# Nanobody recognition of a winged helix surface

A surface that mixes charged and hydrophobic groups poses a chemical problem: a binder must cover the nonpolar parts while compensating the polar groups it strips of water. This problem was examined with nanobody variants against a winged helix DNA-binding domain-containing protein. All structures and binding effects were computed, and would require experiments to confirm.

Target sequence: MTHPRHALDGLIHAPVRLSVMALLAAAETAESRFLRDTVEIGGSLLSRHIDTLEKAGHVRVEKGFVGKRSRTWLPLTDSGRAAFQDYTSALRRITGADLASGRDPGRPPPPGDPSRPPATRA

Starting nanobody: ELQLVESGGGLVQAGGSLTVSCAASGFAFSSYAMGWSRQAPGKERELVAAILTSGITYYADTVKGRFTISRDNAKNTLYLQMNSLKPEDTAMYYCAAGKGLFLFQGDDDDNYWGQGTQVTVSG

Modelled complex:
Amino acid sequence: MTHPRHALDGLIHAPVRLSVMALLAAAETAESRFLRDTVEIGGSLLSRHIDTLEKAGHVRVEKGFVGKRSRTWLPLTDSGRAAFQDYTSALRRITGADLASGRDPGRPPPPGDPSRPPATRA
Amino acid sequence: ELQLVESGGGLVQAGGSLTVSCAASGFAFSSYAMGWSRQAPGKERELVAAILTSGITYYADTVKGRFTISRDNAKNTLYLQMNSLKPEDTAMYYCAAGKGLFLFQGDDDDNYWGQGTQVTVSG
Repeated sequence: MTHPRHALDGLIHAPVRLSVMALLAAAETAESRFLRDTVEIGGSLLSRHIDTLEKAGHVRVEKGFVGKRSRTWLPLTDSGRAAFQDYTSALRRITGADLASGRDPGRPPPPGDPSRPPATRA
Repeated sequence: ELQLVESGGGLVQAGGSLTVSCAASGFAFSSYAMGWSRQAPGKERELVAAILTSGITYYADTVKGRFTISRDNAKNTLYLQMNSLKPEDTAMYYCAAGKGLFLFQGDDDDNYWGQGTQVTVSG
């Protein structure tokens, strides 16, 4: 068994790119202005991060015009969604979130699960 | 350093034609989306035409069918052929170069603008 840190995608494991991927996982697609404003960064910096994600195949970049203004949409790809799910799963294993998740109180935990209090008497 | 210099503006009668040009230097011209914006007195600047690095073109509805944008990557030059000109086309015409997610939006660090060339349509 290998340590779960080896499954952390280094492209997603960065504060801005993690934030972008999380927003896109929730919304499926977003306009570049929405991402810029929500993540609270400059447009040039966002463009560089999106270029990284696009080259990795995690997002697409769709440019067009609405009225007299250019608009750019950033759909999450199927492979990007899968990569984000793998990333969050690895992160949960590292942080112990799976151990903290709710379990059916009537179901015994697996061997070695620290979340179950020991039996006090029989 | 990146420079954009427009030329070819002037006075023309309604119904006439004019070509404006933009000479670009100091950057890899073919790597930038290019465009033309215009601003008439008392009005907001508007994007008139653009040509993306993919080759996709855009035209504002007010000029569609009358204006043609083109670029010559060997000469680092952008053109706007304007036909069937109307008095409402009177404006300062600005060349633009853009890269990134926010093309031709004036506050972005990845957008560059020329000083403009005046086109005046009488008649």

Residues are numbered sequentially along each chain, without an antibody numbering scheme. Each trial was made on the running best, initially the starting nanobody, and compared with it.

## The edge of CDR3 and the face of CDR2

The first trial, Asp108His, replaced a CDR3 residue that only grazed target Gly43 and Ser44. Computed binding fell sharply, and no reliable pose emerged. So slight a contact did not explain the loss.

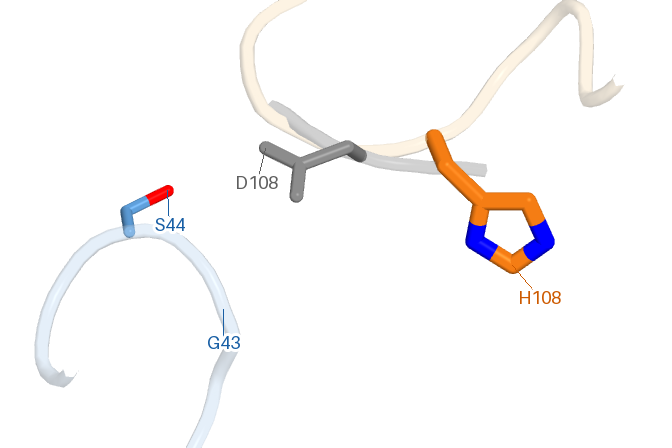
Asp108His overlaid on the earlier pose near target Gly43 and Ser44, with the old side chain gray, the new one orange and target residues blue. Dashes in these pictures mark polar contacts in a single prediction; the description keeps to bonds found in a majority of the models.

In CDR2, Tyr58Leu replaced a ring that rested against target Phe65. Computed binding went far down, leaving the complex poorly defined. Leucine probably could not reproduce the broad contact between aromatic rings.

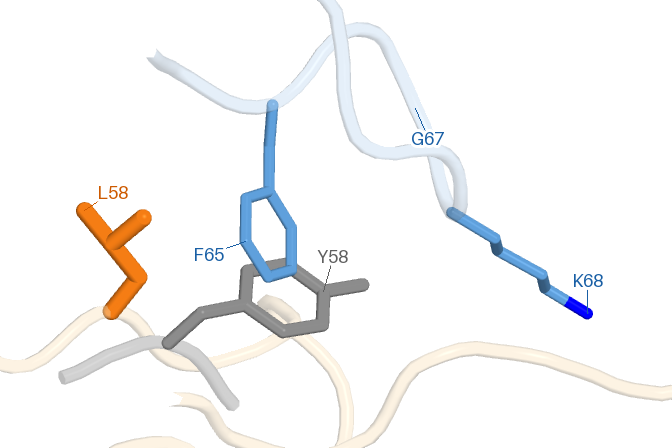
Tyr58Leu beside target Phe65, Gly67 and Lys68.

Nearby, Ile56Tyr changed a CDR2 residue with no lasting target contact. Computed binding stayed about level, and the edit was not kept. The tyrosine lay against target Gly64 and Phe65, but added contact brought no evident benefit in this background.

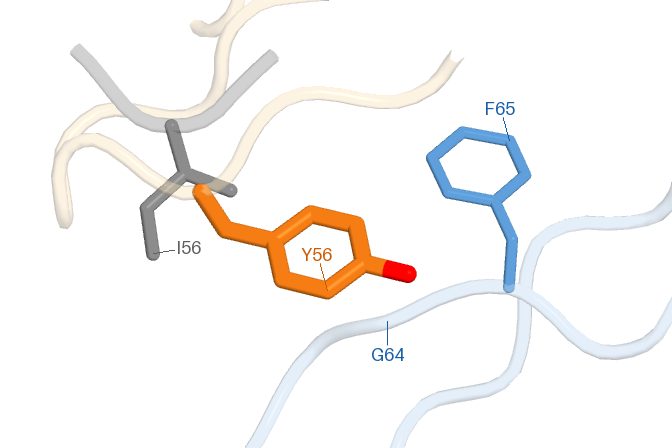
Ile56Tyr beside target Gly64 and Phe65.

## CDR3 around target Ser70

Gln105Glu altered a CDR3 residue that hydrogen-bonded to target Arg33 and to both the side chain and backbone of Ser70. Computed binding went up, and the variant became the running best. Glu105 formed salt bridges with target Arg33 and Arg69, suggesting that a carboxylate suited this basic patch better than a neutral amide of similar shape.

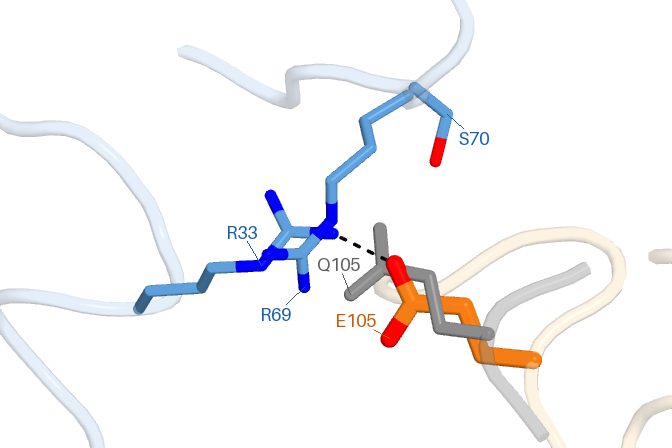
Gln105Glu among target Arg33, Arg69 and Ser70.

Leu103Phe enlarged a CDR3 residue whose backbone hydrogen-bonded to target Ser70. A steep drop in computed binding followed, with no dependable placement of the nanobody. The ring may have been too bulky to let the backbone keep its position.

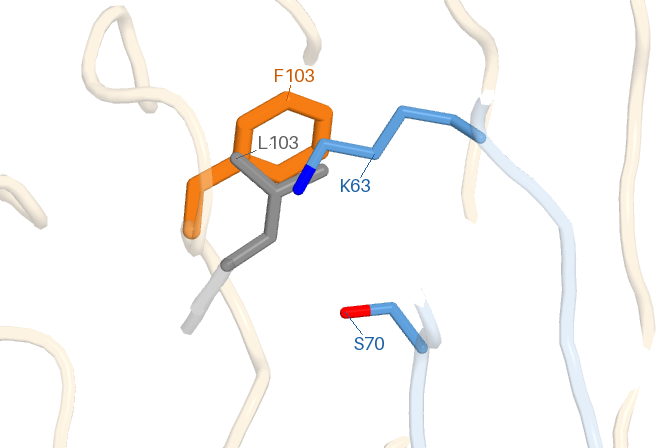
Leu103Phe near target Lys63 and Ser70.

## CDR2 packing and the base of CDR3

Tyr58Ile replaced the CDR2 tyrosine, which now touched target Lys68 as well as Phe65. Computed binding went down greatly, and the pose was uncertain. Like leucine, isoleucine is hydrophobic but lacks a flat ring, so hydrophobicity alone appeared insufficient.

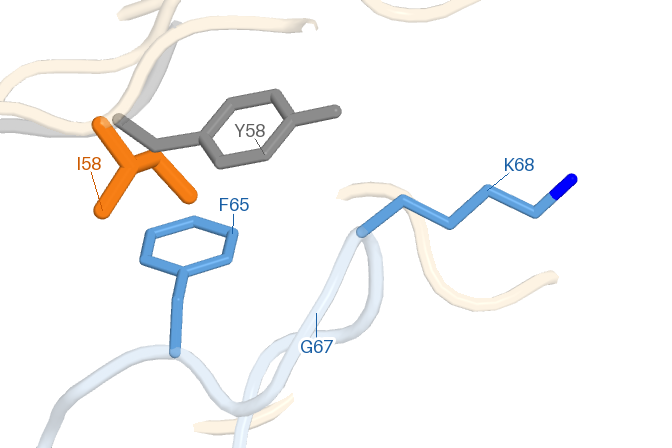
Tyr58Ile overlaid on the earlier pose beside target Phe65, Gly67 and Lys68.

Near the base of CDR3, Asn111Asp charged a residue that had no persistent contact with the target. The edit cut computed binding severely and yielded no credible complex. Interface contacts offered no explanation, although an effect on loop conformation was possible.

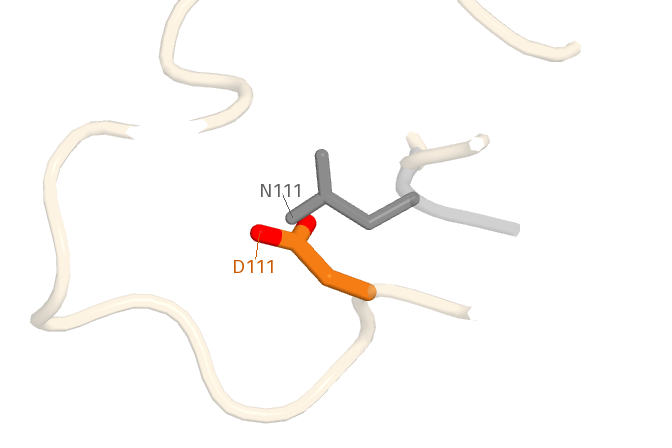
Asn111Asp, with no target residue close enough to be drawn.

Leu52Tyr placed a ring where a CDR2 leucine had nestled against target Lys63 and Phe65. Computed binding dropped steeply, with no settled pose. The site plausibly needed a nonpolar side chain of about leucine's size.

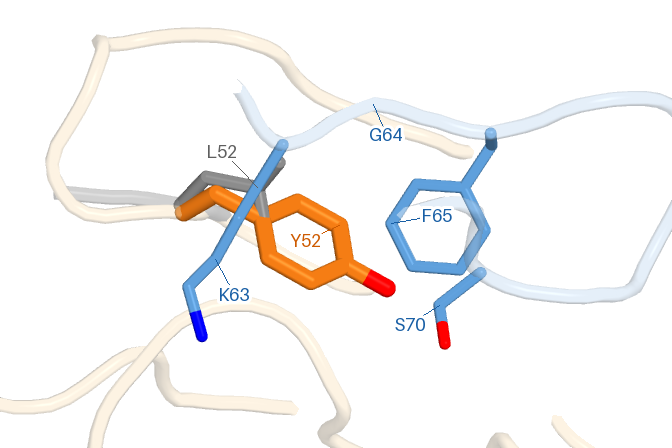
Leu52Tyr overlaid on the earlier pose near target Lys63, Gly64, Phe65 and Ser70.

## Along the target strand from Lys63 to Phe65

In CDR1, Ala33Asp replaced a small residue that made no consistent target contact. Computed binding rose, and the edit joined Gln105Glu in the running best. Asp33 formed a salt bridge with target Lys63, while binder Leu101 gained packing against target Thr72 and Leu74, and binder Leu103 against Lys63. Pairing the lysine's charge may also have helped CDR3 settle.

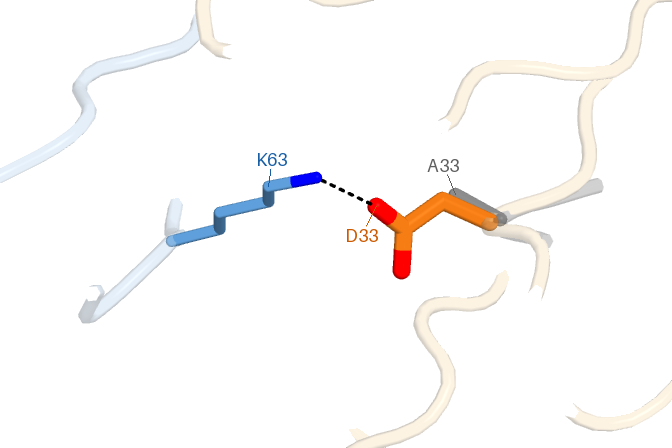
Ala33Asp beside target Lys63.

Ile56Tyr was then tried in this background, where the isoleucine brushed target Lys63. Computed binding went up, and the edit was carried forward. Tyr56 covered target Gly64 and Phe65 and hydrogen-bonded to the Phe65 backbone. Binder Tyr58 gained contact with target Gly67, as did binder Leu103 and Phe104 with Phe65. Meanwhile, binder Leu101 lost its packing against target Thr72, and binder Asp110 its hydrogen bond to target Ser47. Since the same edit had earlier been neutral, its value apparently depended on Glu105, Asp33 or both, perhaps through a pose that allowed the backbone bond.

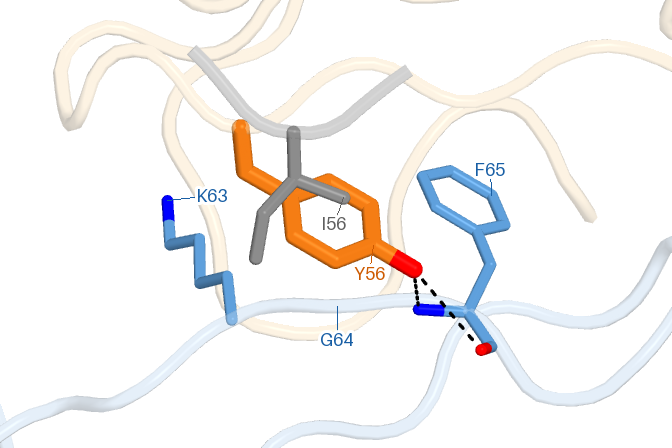
Ile56Tyr along target Lys63, Gly64 and Phe65.

Tyr58Phe removed the hydroxyl from the CDR2 ring lying against target Phe65, Gly67 and Lys68. Computed binding was essentially unchanged, and tyrosine was retained. Phenylalanine kept the same partners; binder Glu46 and Leu47 gained contact with target Lys68, and binder Glu105 lost a hydrogen bond to target Ser70. Together with the aliphatic edits, this suggested that the ring mattered and the hydroxyl was dispensable.

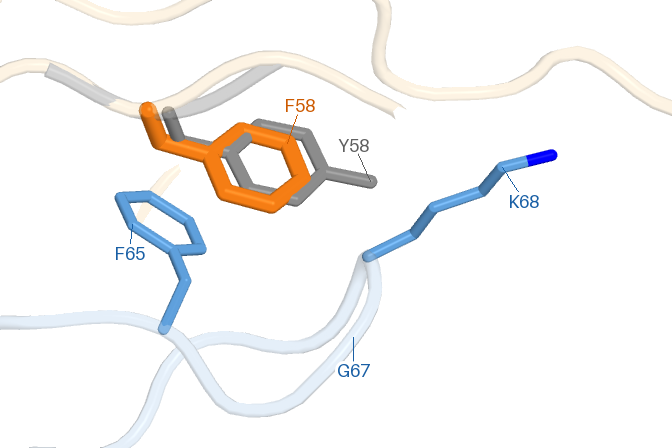
Tyr58Phe beside target Phe65, Gly67 and Lys68.

In CDR3, Phe104Thr exchanged a ring touching target Phe65 for a small polar side chain. Computed binding fell a long way, and no trustworthy pose remained. A large hydrophobic group may have been needed to cover Phe65 or support the loop.

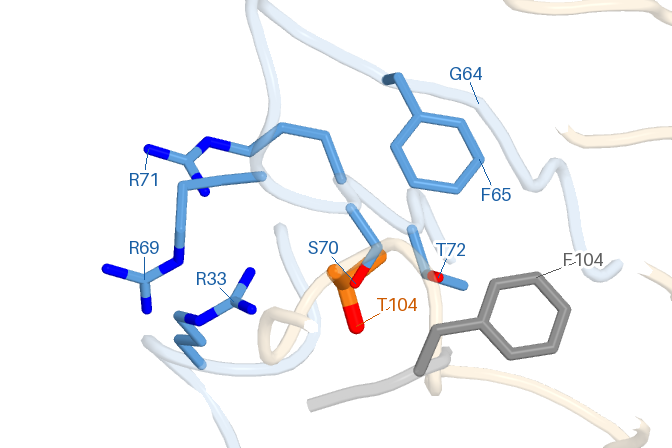
Phe104Thr overlaid on the earlier pose near target Arg33, Phe65, Arg69 and Ser70.

Leu52Asp put an acid in place of the CDR2 leucine contacting target Lys63 and Phe65. The result was a large fall in computed binding and an unresolved complex. Despite the neighbouring lysine, the position seemed to require a fitted nonpolar group, consistent with the tyrosine trial.

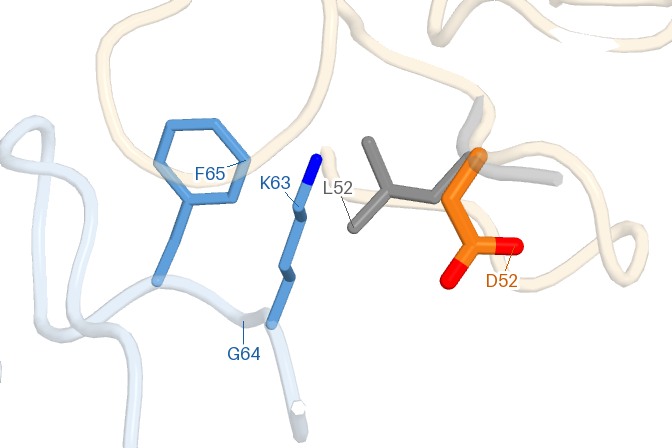
Leu52Asp overlaid on the earlier pose beside target Lys63, Gly64 and Phe65.

Tyr56Trp enlarged the CDR2 ring that covered target Gly64 and Phe65 and bonded to the latter's backbone. Computed binding went down. Tryptophan preserved the packing but not that hydrogen bond. Binder Tyr58 gained a bond to the target Gly67 backbone, but binder Leu52, Tyr58 and Glu105 lost contact with target Phe65, Lys68 and Arg69, respectively. Tyrosine's hydroxyl and smaller ring probably fitted the strand better.

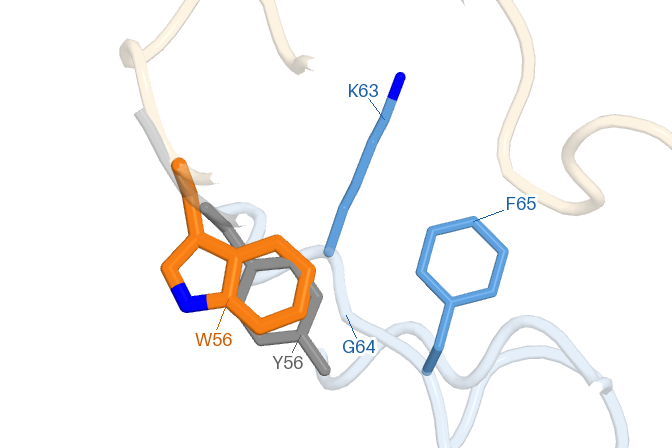
Tyr56Trp along target Lys63, Gly64 and Phe65.

## CDR3 between the helices and strands

Leu101Ser shortened a CDR3 residue seated among target Ser32, Leu46, Ser47 and Ile50, with backbone hydrogen bonds to Ser47 and Thr72. Computed binding declined sharply. Serine kept those bonds but lost the packing, and the pose shifted. Binder Tyr56 lost its bond to target Phe65, and binder Tyr58 and Leu103 parted from target Lys68 and Phe65, respectively. The leucine side chain thus appeared to anchor the wider interface.

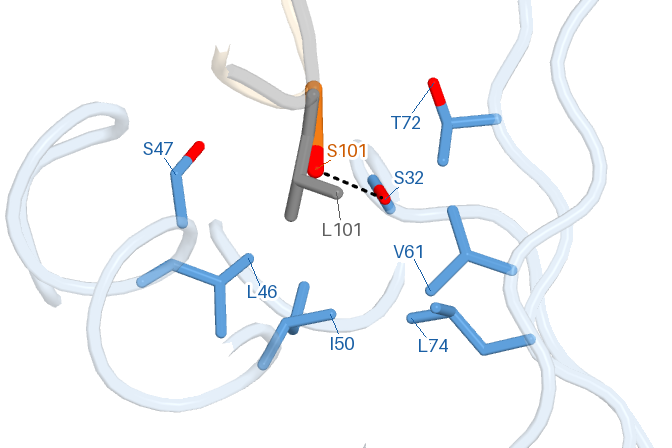
Leu101Ser among target Ser32, Leu46, Ser47, Ile50 and Thr72.

Phe104Asp substituted a carboxylate for the CDR3 ring adjoining target Phe65. Computed binding went far down, without a convincing pose. As with threonine, losing the ring was the likely cause, and nearby target arginines evidently did not compensate.

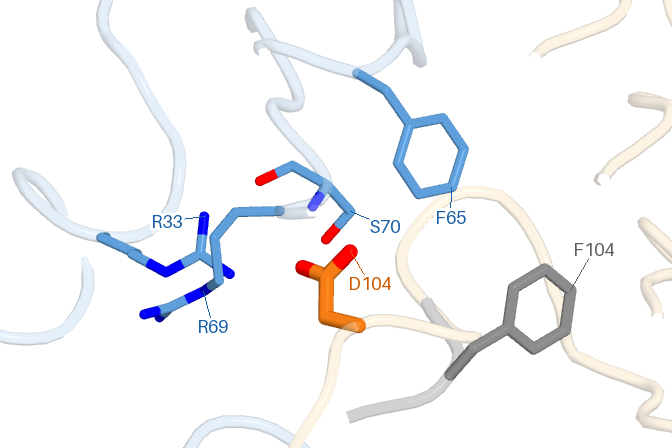
Phe104Asp overlaid on the earlier pose near target Arg33, Phe65, Arg69 and Ser70.

Gly100Gln added a side chain where the CDR3 backbone hydrogen-bonded to target Lys63. This lowered computed binding greatly. The bond survived, but binder Tyr58, Phe104 and Glu105 lost contact with target Gly67, Phe65 and Arg69, respectively. Glycine's small size or backbone freedom may have allowed the loop to seat closely.

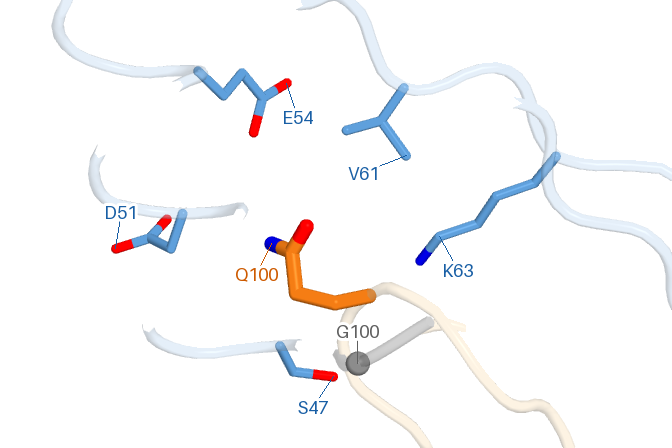
Gly100Gln near target Ser47, Asp51, Glu54, Val61 and Lys63.

## The interface as a whole

The best design overall carried Ala33Asp, Ile56Tyr and Gln105Glu. Its computed binding was far above that of the starting nanobody, and its interface was predicted with confidence.

Final nanobody: ELQLVESGGGLVQAGGSLTVSCAASGFAFSSYDMGWSRQAPGKERELVAAILTSGYTYYADTVKGRFTISRDNAKNTLYLQMNSLKPEDTAMYYCAAGKGLFLFEGDDDDNYWGQGTQVTVSG

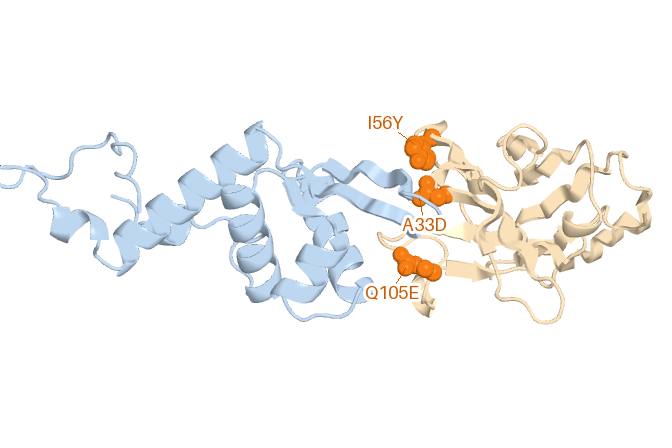
The final complex, with the target pale blue, the binder pale orange and side chains that differ from the start shown as orange spheres.

The predictions favored a hydrophobic enclosure around target Phe65, built from a compact leucine at binder position 52, tyrosine or phenylalanine at 58, and phenylalanine at 104, alongside binder Leu47, Ala50 and Leu103. Against the target helices they favored leucine at 101, preceded by glycine; binder Phe102 also packed there but was never varied. Acids were favored at 33 and 105, where they paired with target Lys63 and with Arg33 and Arg69, respectively. With those acids present, tyrosine was preferred at 56, where it reached the target backbone.

Negative charge was not a general advantage, however, since aspartate at binder positions 52, 104 or 111 greatly reduced computed binding. The predictions also argued against added bulk at 52, 100 and 103, tryptophan at 56, aliphatic residues at 58, small polar residues at 101 and 104, and histidine in place of Asp108.